Designing a minibinder for transmembrane protein 267

The target is transmembrane protein 267 from Hymenoptera, or possibly one domain of it.

Target sequence: MFFGRKEVFLRIVLTGAIGICSFIGDQGLKHGKTAMSRAIFDNVTHAIVGGLTWAVILNLSKKPLIQNFSSIFLCFSLSSFIDIDHFIAAGSWKLSDATHLEKRPFFHCTTIPITLWLMLNFYSSVFNHPKFSYYSWIILASFLSHHIRDGTRRGLWFCPIGSTQPIPYYLYLSMSMILPHVLQWLMIPSMHEYKSSDNETLIDIV

Its site combines helical residues, including Trp117, Leu118, Trp137, Leu171, Trp185, Leu186 and Pro189, with a loop stretch from Phe158 to Pro168. The binder has 80 residues and three helices.

Starting binder: SLAAHLSVAAKIFAELWRLQEAMFKKVEEIVKKEREEGGDDDEEEIKRIENELWQAAWYQTAKDFLSGEGGALLQEAADL

Predicted structure:
Amino acid sequence: MFFGRKEVFLRIVLTGAIGICSFIGDQGLKHGKTAMSRAIFDNVTHAIVGGLTWAVILNLSKKPLIQNFSSIFLCFSLSSFIDIDHFIAAGSWKLSDATHLEKRPFFHCTTIPITLWLMLNFYSSVFNHPKFSYYSWIILASFLSHHIRDGTRRGLWFCPIGSTQPIPYYLYLSMSMILPHVLQWLMIPSMHEYKSSDNETLIDIV
Amino acid sequence: SLAAHLSVAAKIFAELWRLQEAMFKKVEEIVKKEREEGGDDDEEEIKRIENELWQAAWYQTAKDFLSGEGGALLQEAADL
Repeated sequence: MFFGRKEVFLRIVLTGAIGICSFIGDQGLKHGKTAMSRAIFDNVTHAIVGGLTWAVILNLSKKPLIQNFSSIFLCFSLSSFIDIDHFIAAGSWKLSDATHLEKRPFFHCTTIPITLWLMLNFYSSVFNHPKFSYYSWIILASFLSHHIRDGTRRGLWFCPIGSTQPIPYYLYLSMSMILPHVLQWLMIPSMHEYKSSDNETLIDIV
Repeated sequence: SLAAHLSVAAKIFAELWRLQEAMFKKVEEIVKKEREEGGDDDEEEIKRIENELWQAAWYQTAKDFLSGEGGALLQEAADL
């Protein structure tokens, strides 16, 4: 009887998949023949890594992946849509303008998703709207997974206090795989609080 | 409690930021000195050395974190 071992095996597979998909996507970005091809590989890789990050969080939280697919898809989609700020900053929908910006676009400051996460959790607690806390974790996971991957090129930007230097490639892969584990560790107190005072399906609500 | 987890996480971030800021300032000074002494003709080699130094600085920051106050902070996190 191996019920706990199957759950841990899936966790290892999903965590490893973050590293493998990141590497494959980075190879597509590196060797892409056109600007469109490179942009597609980059964006799809962000989406896949975002979805996998949330899948690992669900596994660590002992939640079934199939019943919670909508939250996986939300994290997948949010990680993809973060790059829309390139087009907003350029004032253009042309890919060439979006990829030749002088300054980093607004959504790429890591302080912003952390601040939003804090504000949503505060609002959720004060006004008793637990869905906002739930969505705040999905937002944090999607943005952080995206920013760590981009951090290999331009570092992590923590406006206004500063930026880091570009993250070494193998360290970035490790950080991406560790991220869902750190986030779930942070979530434990919130999950316990909701279970003792509310129904246990809070994470399943989309 | 969430406050306890956030307190430990904030302390870990602050210590990592302090260490990385100090280490990257040292690398920046080394690179500035090398550019002044090496002249303009060695730009590609200086950039290669700079990249190697910054990568080493990342790993040294992690090492200093674990061997200093950072190790105790990680133990505090594990105890929660």

Every structure and outcome here is computed rather than measured, with binding judged from predicted interfaces. Each trial makes substitutions in the parent, the best binder so far, and is compared with it.

1. Q: What is the binding consequence of aspartate in place of Leu6 and glutamine in place of Ala77? A: Greatly reduced predicted binding. In the parent, Leu6 on helix 1 rests against target Trp117, while Ala77 on helix 3 meets target Trp185 through packing and a backbone hydrogen bond. The variant cannot be placed reliably. Polar groups probably suit these aromatic surfaces poorly, though either substitution could be responsible.

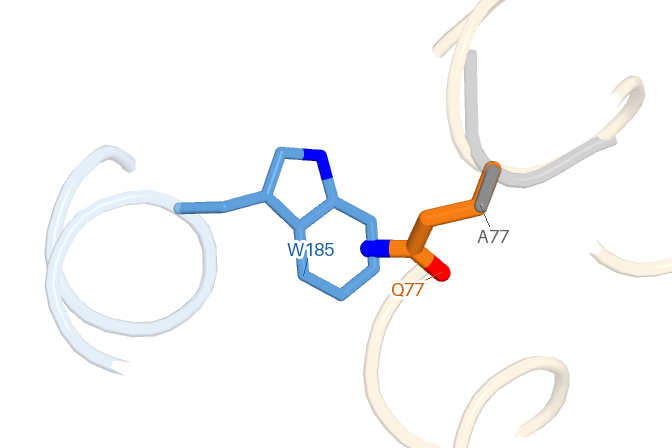
Glutamine (new, orange) in place of Ala77 (old, gray) is shown by target Trp185 (blue), with the variant laid onto the parent's pose. These views use one predicted model apiece and draw its polar contacts as dashes; the discussion ignores those that don't recur across predictions.

2. Q: Does valine in place of Ser1 improve recognition of the target? A: No, predicted recognition worsens. Ser1, at the binder's tip, only grazes target Pro189, yet the valine variant has no dependable pose. So slight a contact does not explain the loss.

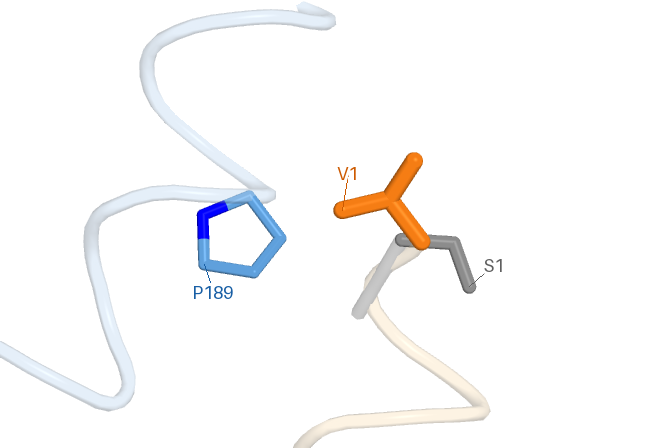
Valine in place of Ser1 is shown with target Pro189.

3. Q: Which binds more tightly, the parent or the variant with aspartate in place of Gly38? A: Neither; they look equivalent in prediction, and the parent stays. This binder loop position makes no lasting target contact with either residue, which may be why it tolerates a charge.

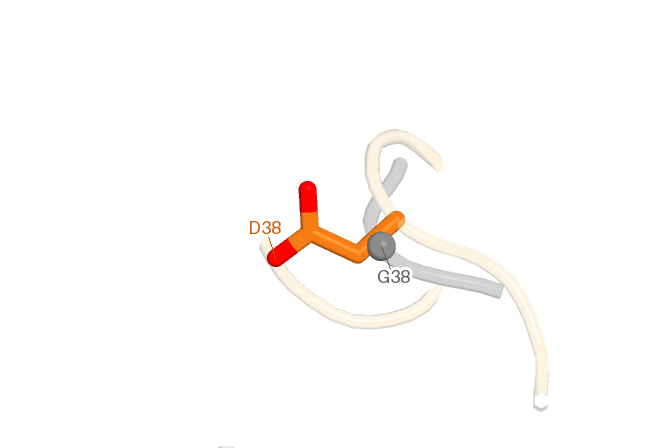
Aspartate in place of Gly38 is shown, with no target residue near enough to draw.

4. Q: How is binding affected by arginine in place of His5 and tyrosine in place of Trp54? A: Predicted binding is enhanced, and both are carried forward. On helix 1, His5 lies against target Trp185, Leu186 and Pro189. Arginine trades Leu186 for target Ile188 and adds a hydrogen bond to the Trp185 backbone. On helix 2, tyrosine meets target Gln165 as tryptophan does. The new bond may help, but neither substitution can be credited alone.

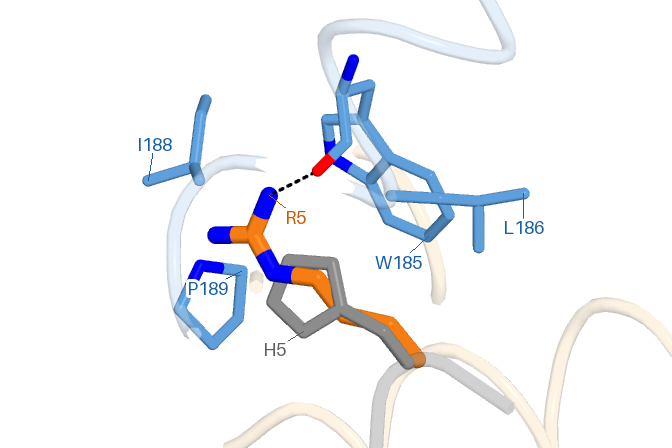
Arginine in place of His5 is shown with target Trp185, Leu186, Ile188 and Pro189.

5. Q: Does glutamine in place of Tyr54 improve recognition? A: No, modelled recognition worsens, so tyrosine stays. Tyrosine sits against target Gln165, whereas glutamine hardly reaches it. An aromatic ring, whether tyrosine's or tryptophan's, probably offers that loop residue a broader surface than a flexible polar chain does.

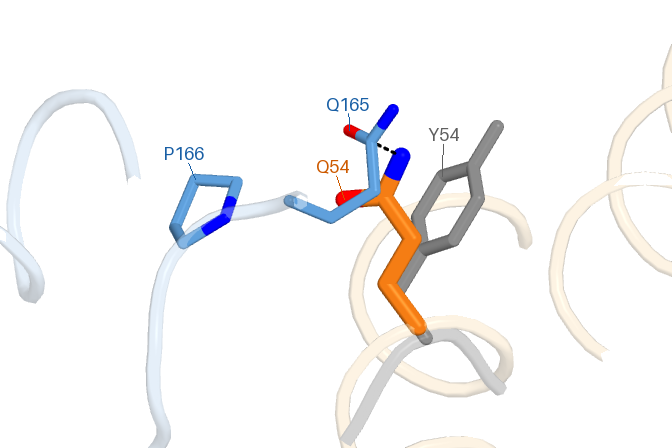
Glutamine in place of Tyr54 is shown with target Gln165 and Pro166.

6. Q: Which binds more tightly, the parent or the variant with arginine in place of both Phe24 and Tyr59? A: The parent is predicted to. Phe24 on helix 1 leans on target Gln165, and Tyr59 on helix 2 on target Pro168. Arg24 only brushes its partner, and Arg59 holds no stable contact. Losing one or both ring surfaces plausibly accounts for the decline.

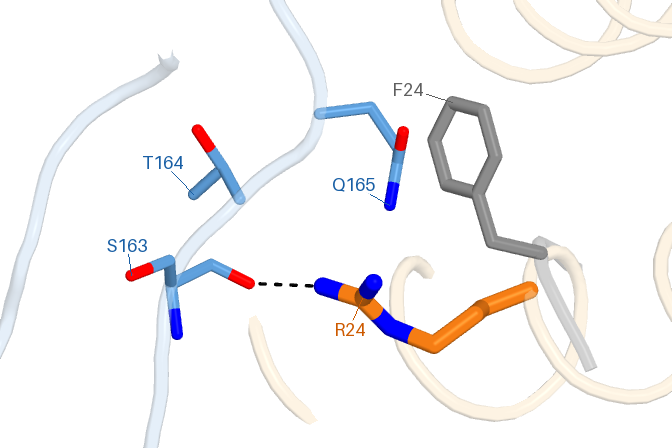
Arginine in place of Phe24 is shown with target Ser163, Thr164 and Gln165.

7. Q: What does glutamine in place of Met23 do to binding? A: Predicted binding is essentially unaltered, and methionine is retained. Neither side chain at this helix 1 position steadily engages the target. The neighbouring Phe24 picks up a contact with target Thr164, without evident benefit.

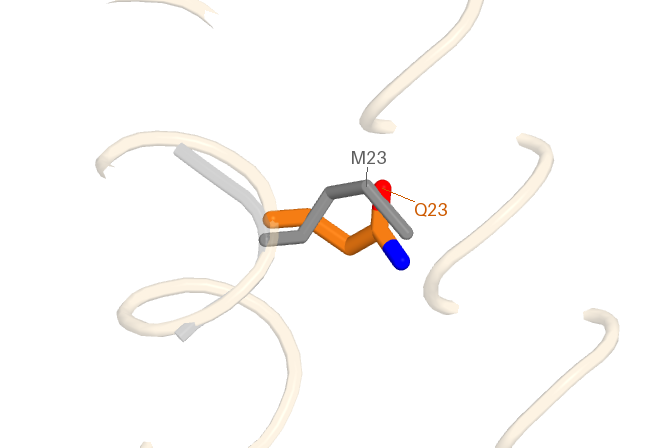
Glutamine in place of Met23 is shown, with no target residue close enough to appear.

8. Q: Does phenylalanine in place of Leu2 improve recognition? A: Yes, predicted recognition improves, and this variant becomes the parent. At the start of helix 1, leucine contacts target Pro189, whereas phenylalanine lies against target Trp117 and Trp137. The larger, flat side chain probably fits this pair of aromatic rings better and buries more nonpolar surface.

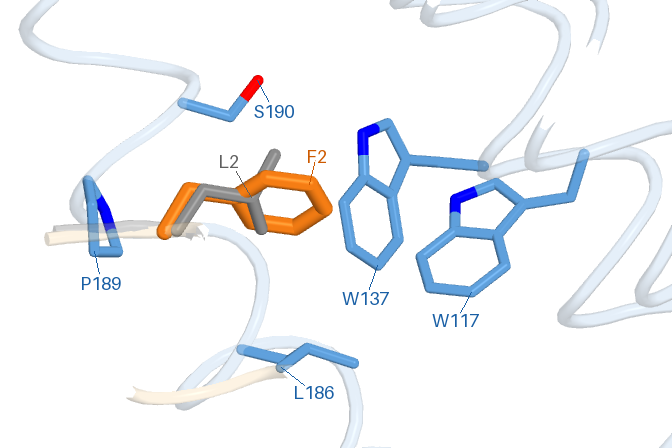
Phenylalanine in place of Leu2 is shown with target Trp117, Trp137, Leu186, Pro189 and Ser190.

9. Q: Which binds more tightly, the parent or the variant with histidine in place of Arg5 and leucine in place of Ala62? A: The variant is predicted to, and both substitutions are kept. Histidine gives up the hydrogen bond to target Trp185 but nestles against Trp185, Leu186 and Pro189. On helix 2, Leu62 reaches target Leu171, which alanine does not. Binder Tyr59 also gains Leu171, while Leu80 loosens from Trp185. The added hydrophobic packing is a plausible cause, though the two substitutions are not tested separately.

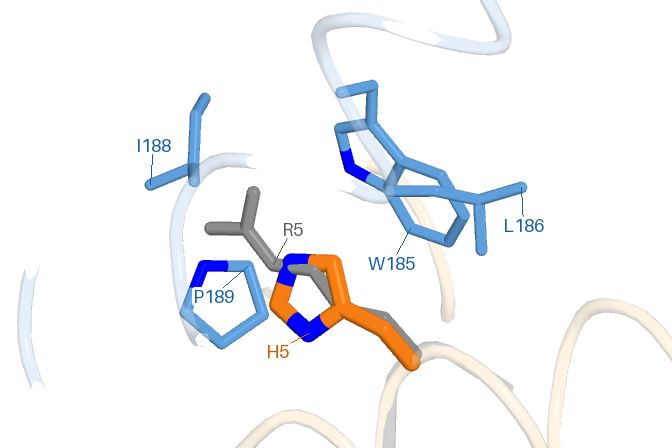
Histidine in place of Arg5 is shown with target Trp185, Leu186, Ile188 and Pro189.

10. Q: What is the binding consequence of methionine in place of Glu21? A: Computed binding is about the same, so the parent stands. Glu21 on helix 1 has no steady partner, and methionine merely skims target Ser163. Shifts elsewhere may cancel: among them, binder Trp58 gains target Leu171, while binder Glu28 loses a hydrogen bond to target Gln165.

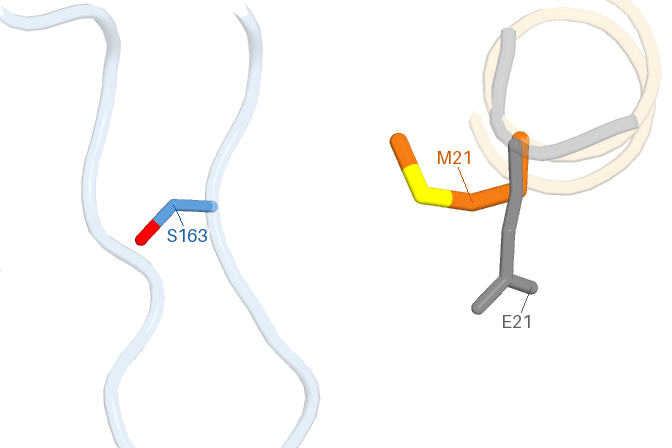
Methionine in place of Glu21 is shown with target Ser163.

11. Q: Do tryptophan in place of Leu6 and leucine in place of Phe24 improve recognition? A: No, predicted recognition worsens sharply. Leu6 contacts target Trp117 and Leu118; tryptophan keeps the first, drops the second and reaches target Trp137 and Leu186. Binder Phe2 loses Trp137, suggesting that the bulky newcomer crowds it. Leu24 still meets target Gln165, but binder Glu28 loses its bond there, and binder Trp17 parts from target Thr164. Either substitution may contribute.

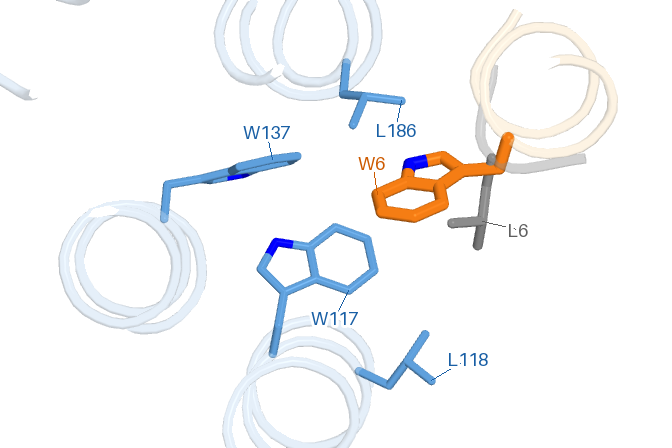
Tryptophan in place of Leu6 is shown with target Trp117, Leu118, Trp137 and Leu186.

12. Q: Which binds more tightly, the parent or the variant with lysine in place of Trp58 and arginine in place of Leu80? A: The parent, by a wide predicted margin. Trp58 on helix 2 spans target Thr164, Gln165, Ile167 and Pro168 and hydrogen bonds to the backbone of Gln165 and Pro166. The terminal Leu80 only grazes target Trp185. The variant's position is uncertain, but loss of the tryptophan seems the likelier cause, since lysine lacks its broad ring.

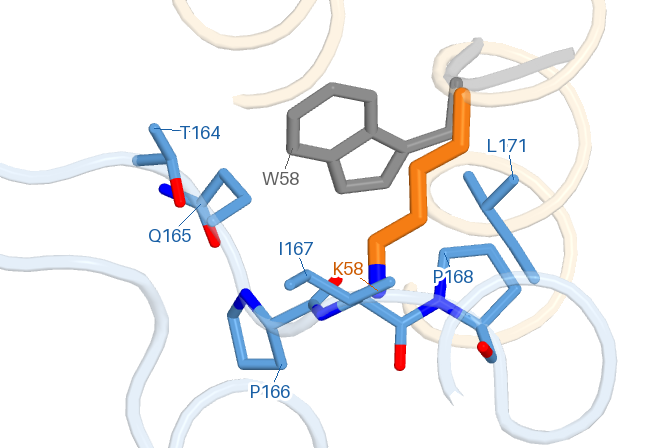
Lysine in place of Trp58 is laid onto the parent's pose beside target Thr164 to Pro168 and Leu171.

13. Q: Do glutamate in place of Phe13 and leucine in place of Glu28 improve recognition? A: No, modelled recognition is far worse. On helix 1, Phe13 covers target Phe158 and Ile161, and Glu28 hydrogen bonds to target Gln165. No trustworthy pose emerges for the variant. A charge beside that oily patch is probably costly, and leucine's side chain cannot make the bond; their shares are unresolved.

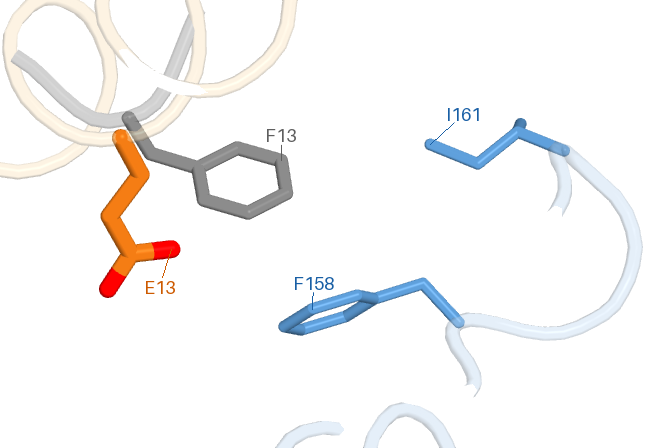
Glutamate in place of Phe13 is laid onto the parent's pose beside target Phe158 and Ile161.

14. Q: How is binding affected by tyrosine in place of Leu6 and arginine in place of Trp58? A: Predicted binding is greatly reduced. The substitutions remove the leucine facing target Trp117 and Leu118 and the tryptophan lying along the target loop, and the variant's placement is unreliable. This fits a preference for both original residues, although neither is ever changed alone.

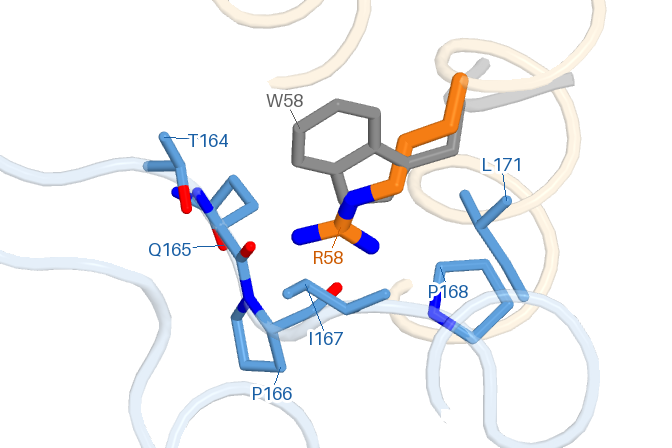
Arginine in place of Trp58 is laid onto the parent's pose beside target Thr164 to Pro168 and Leu171.

15. Q: Which binds more tightly, the parent or the variant with aspartate in place of His5 and glutamate in place of Leu62? A: The parent is expected to, by far. His5 rests on target Trp185, Leu186 and Pro189, and Leu62 on target Leu171. The variant has no well-defined pose. Carboxylates are costly to remove from water, and these nonpolar surfaces probably offer little in return, at one position or both.

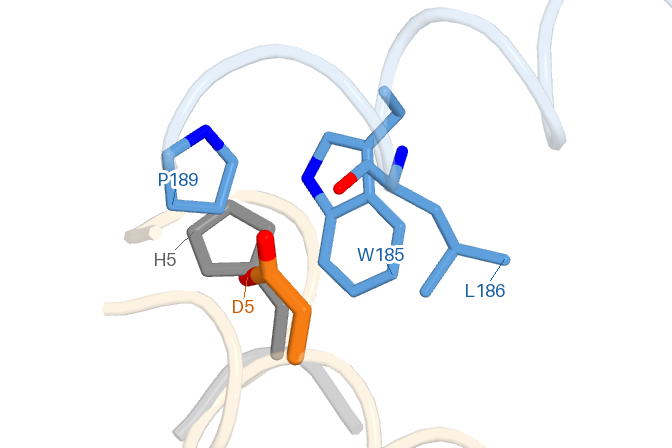
Aspartate in place of His5 is laid onto the parent's pose beside target Trp185, Leu186 and Pro189.

16. Q: What does glutamine in place of Met23 do to binding in the current parent? A: Predicted binding is again about the same, and the substitution is not kept. Neither residue holds a target contact. Binder Phe24, Trp58 and Leu80 gain packing while Glu28 loses its bond to target Gln165, with no clear net effect.

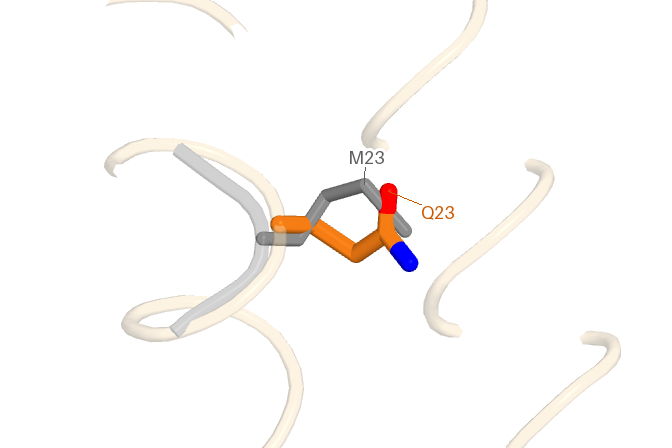
Glutamine in place of Met23 is shown, with no target residue within drawing range.

The best design is the variant from trial 9, predicted to bind far better than the start. It carries phenylalanine in place of Leu2, tyrosine in place of Trp54 and leucine in place of Ala62.

Final binder: SFAAHLSVAAKIFAELWRLQEAMFKKVEEIVKKEREEGGDDDEEEIKRIENELYQAAWYQTLKDFLSGEGGALLQEAADL

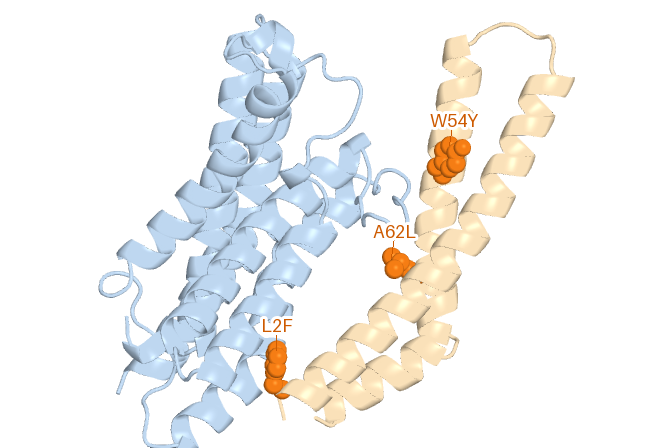
The final complex shows the target in pale blue and the binder in pale orange, with side chains that differ from the start as orange spheres.

Against the target's helices, the predictions favor well-fitted rings and nonpolar side chains. Binder Phe2 meets target Trp117, Trp137 and Pro189, and its backbone hydrogen bonds to target Glu193. Leucine suits binder position 6, facing Trp117 and Leu118, and position 62, facing Leu171. Histidine or arginine serves at position 5 beside target Trp185, which binder Ala77 also touches.

Along the target loop, the predictions favor aromatic binder residues: Phe13 and Trp17 over Phe158 and Ile161, Phe24 and Tyr54 against Gln165, Tyr59 against Pro168, and Trp58 for both packing and hydrogen bonds to the backbone. Binder Glu28 adds a polar link to Gln165. Binder positions 21, 23 and 38 tolerate the substitutions tried. The predictions disfavor valine at position 1 and glutamine at 54. On the evidence of paired substitutions, they also disfavor large rings at position 6, acidic residues at 5, 6, 13 or 62, and basic residues in place of the rings at 24, 58 or 59.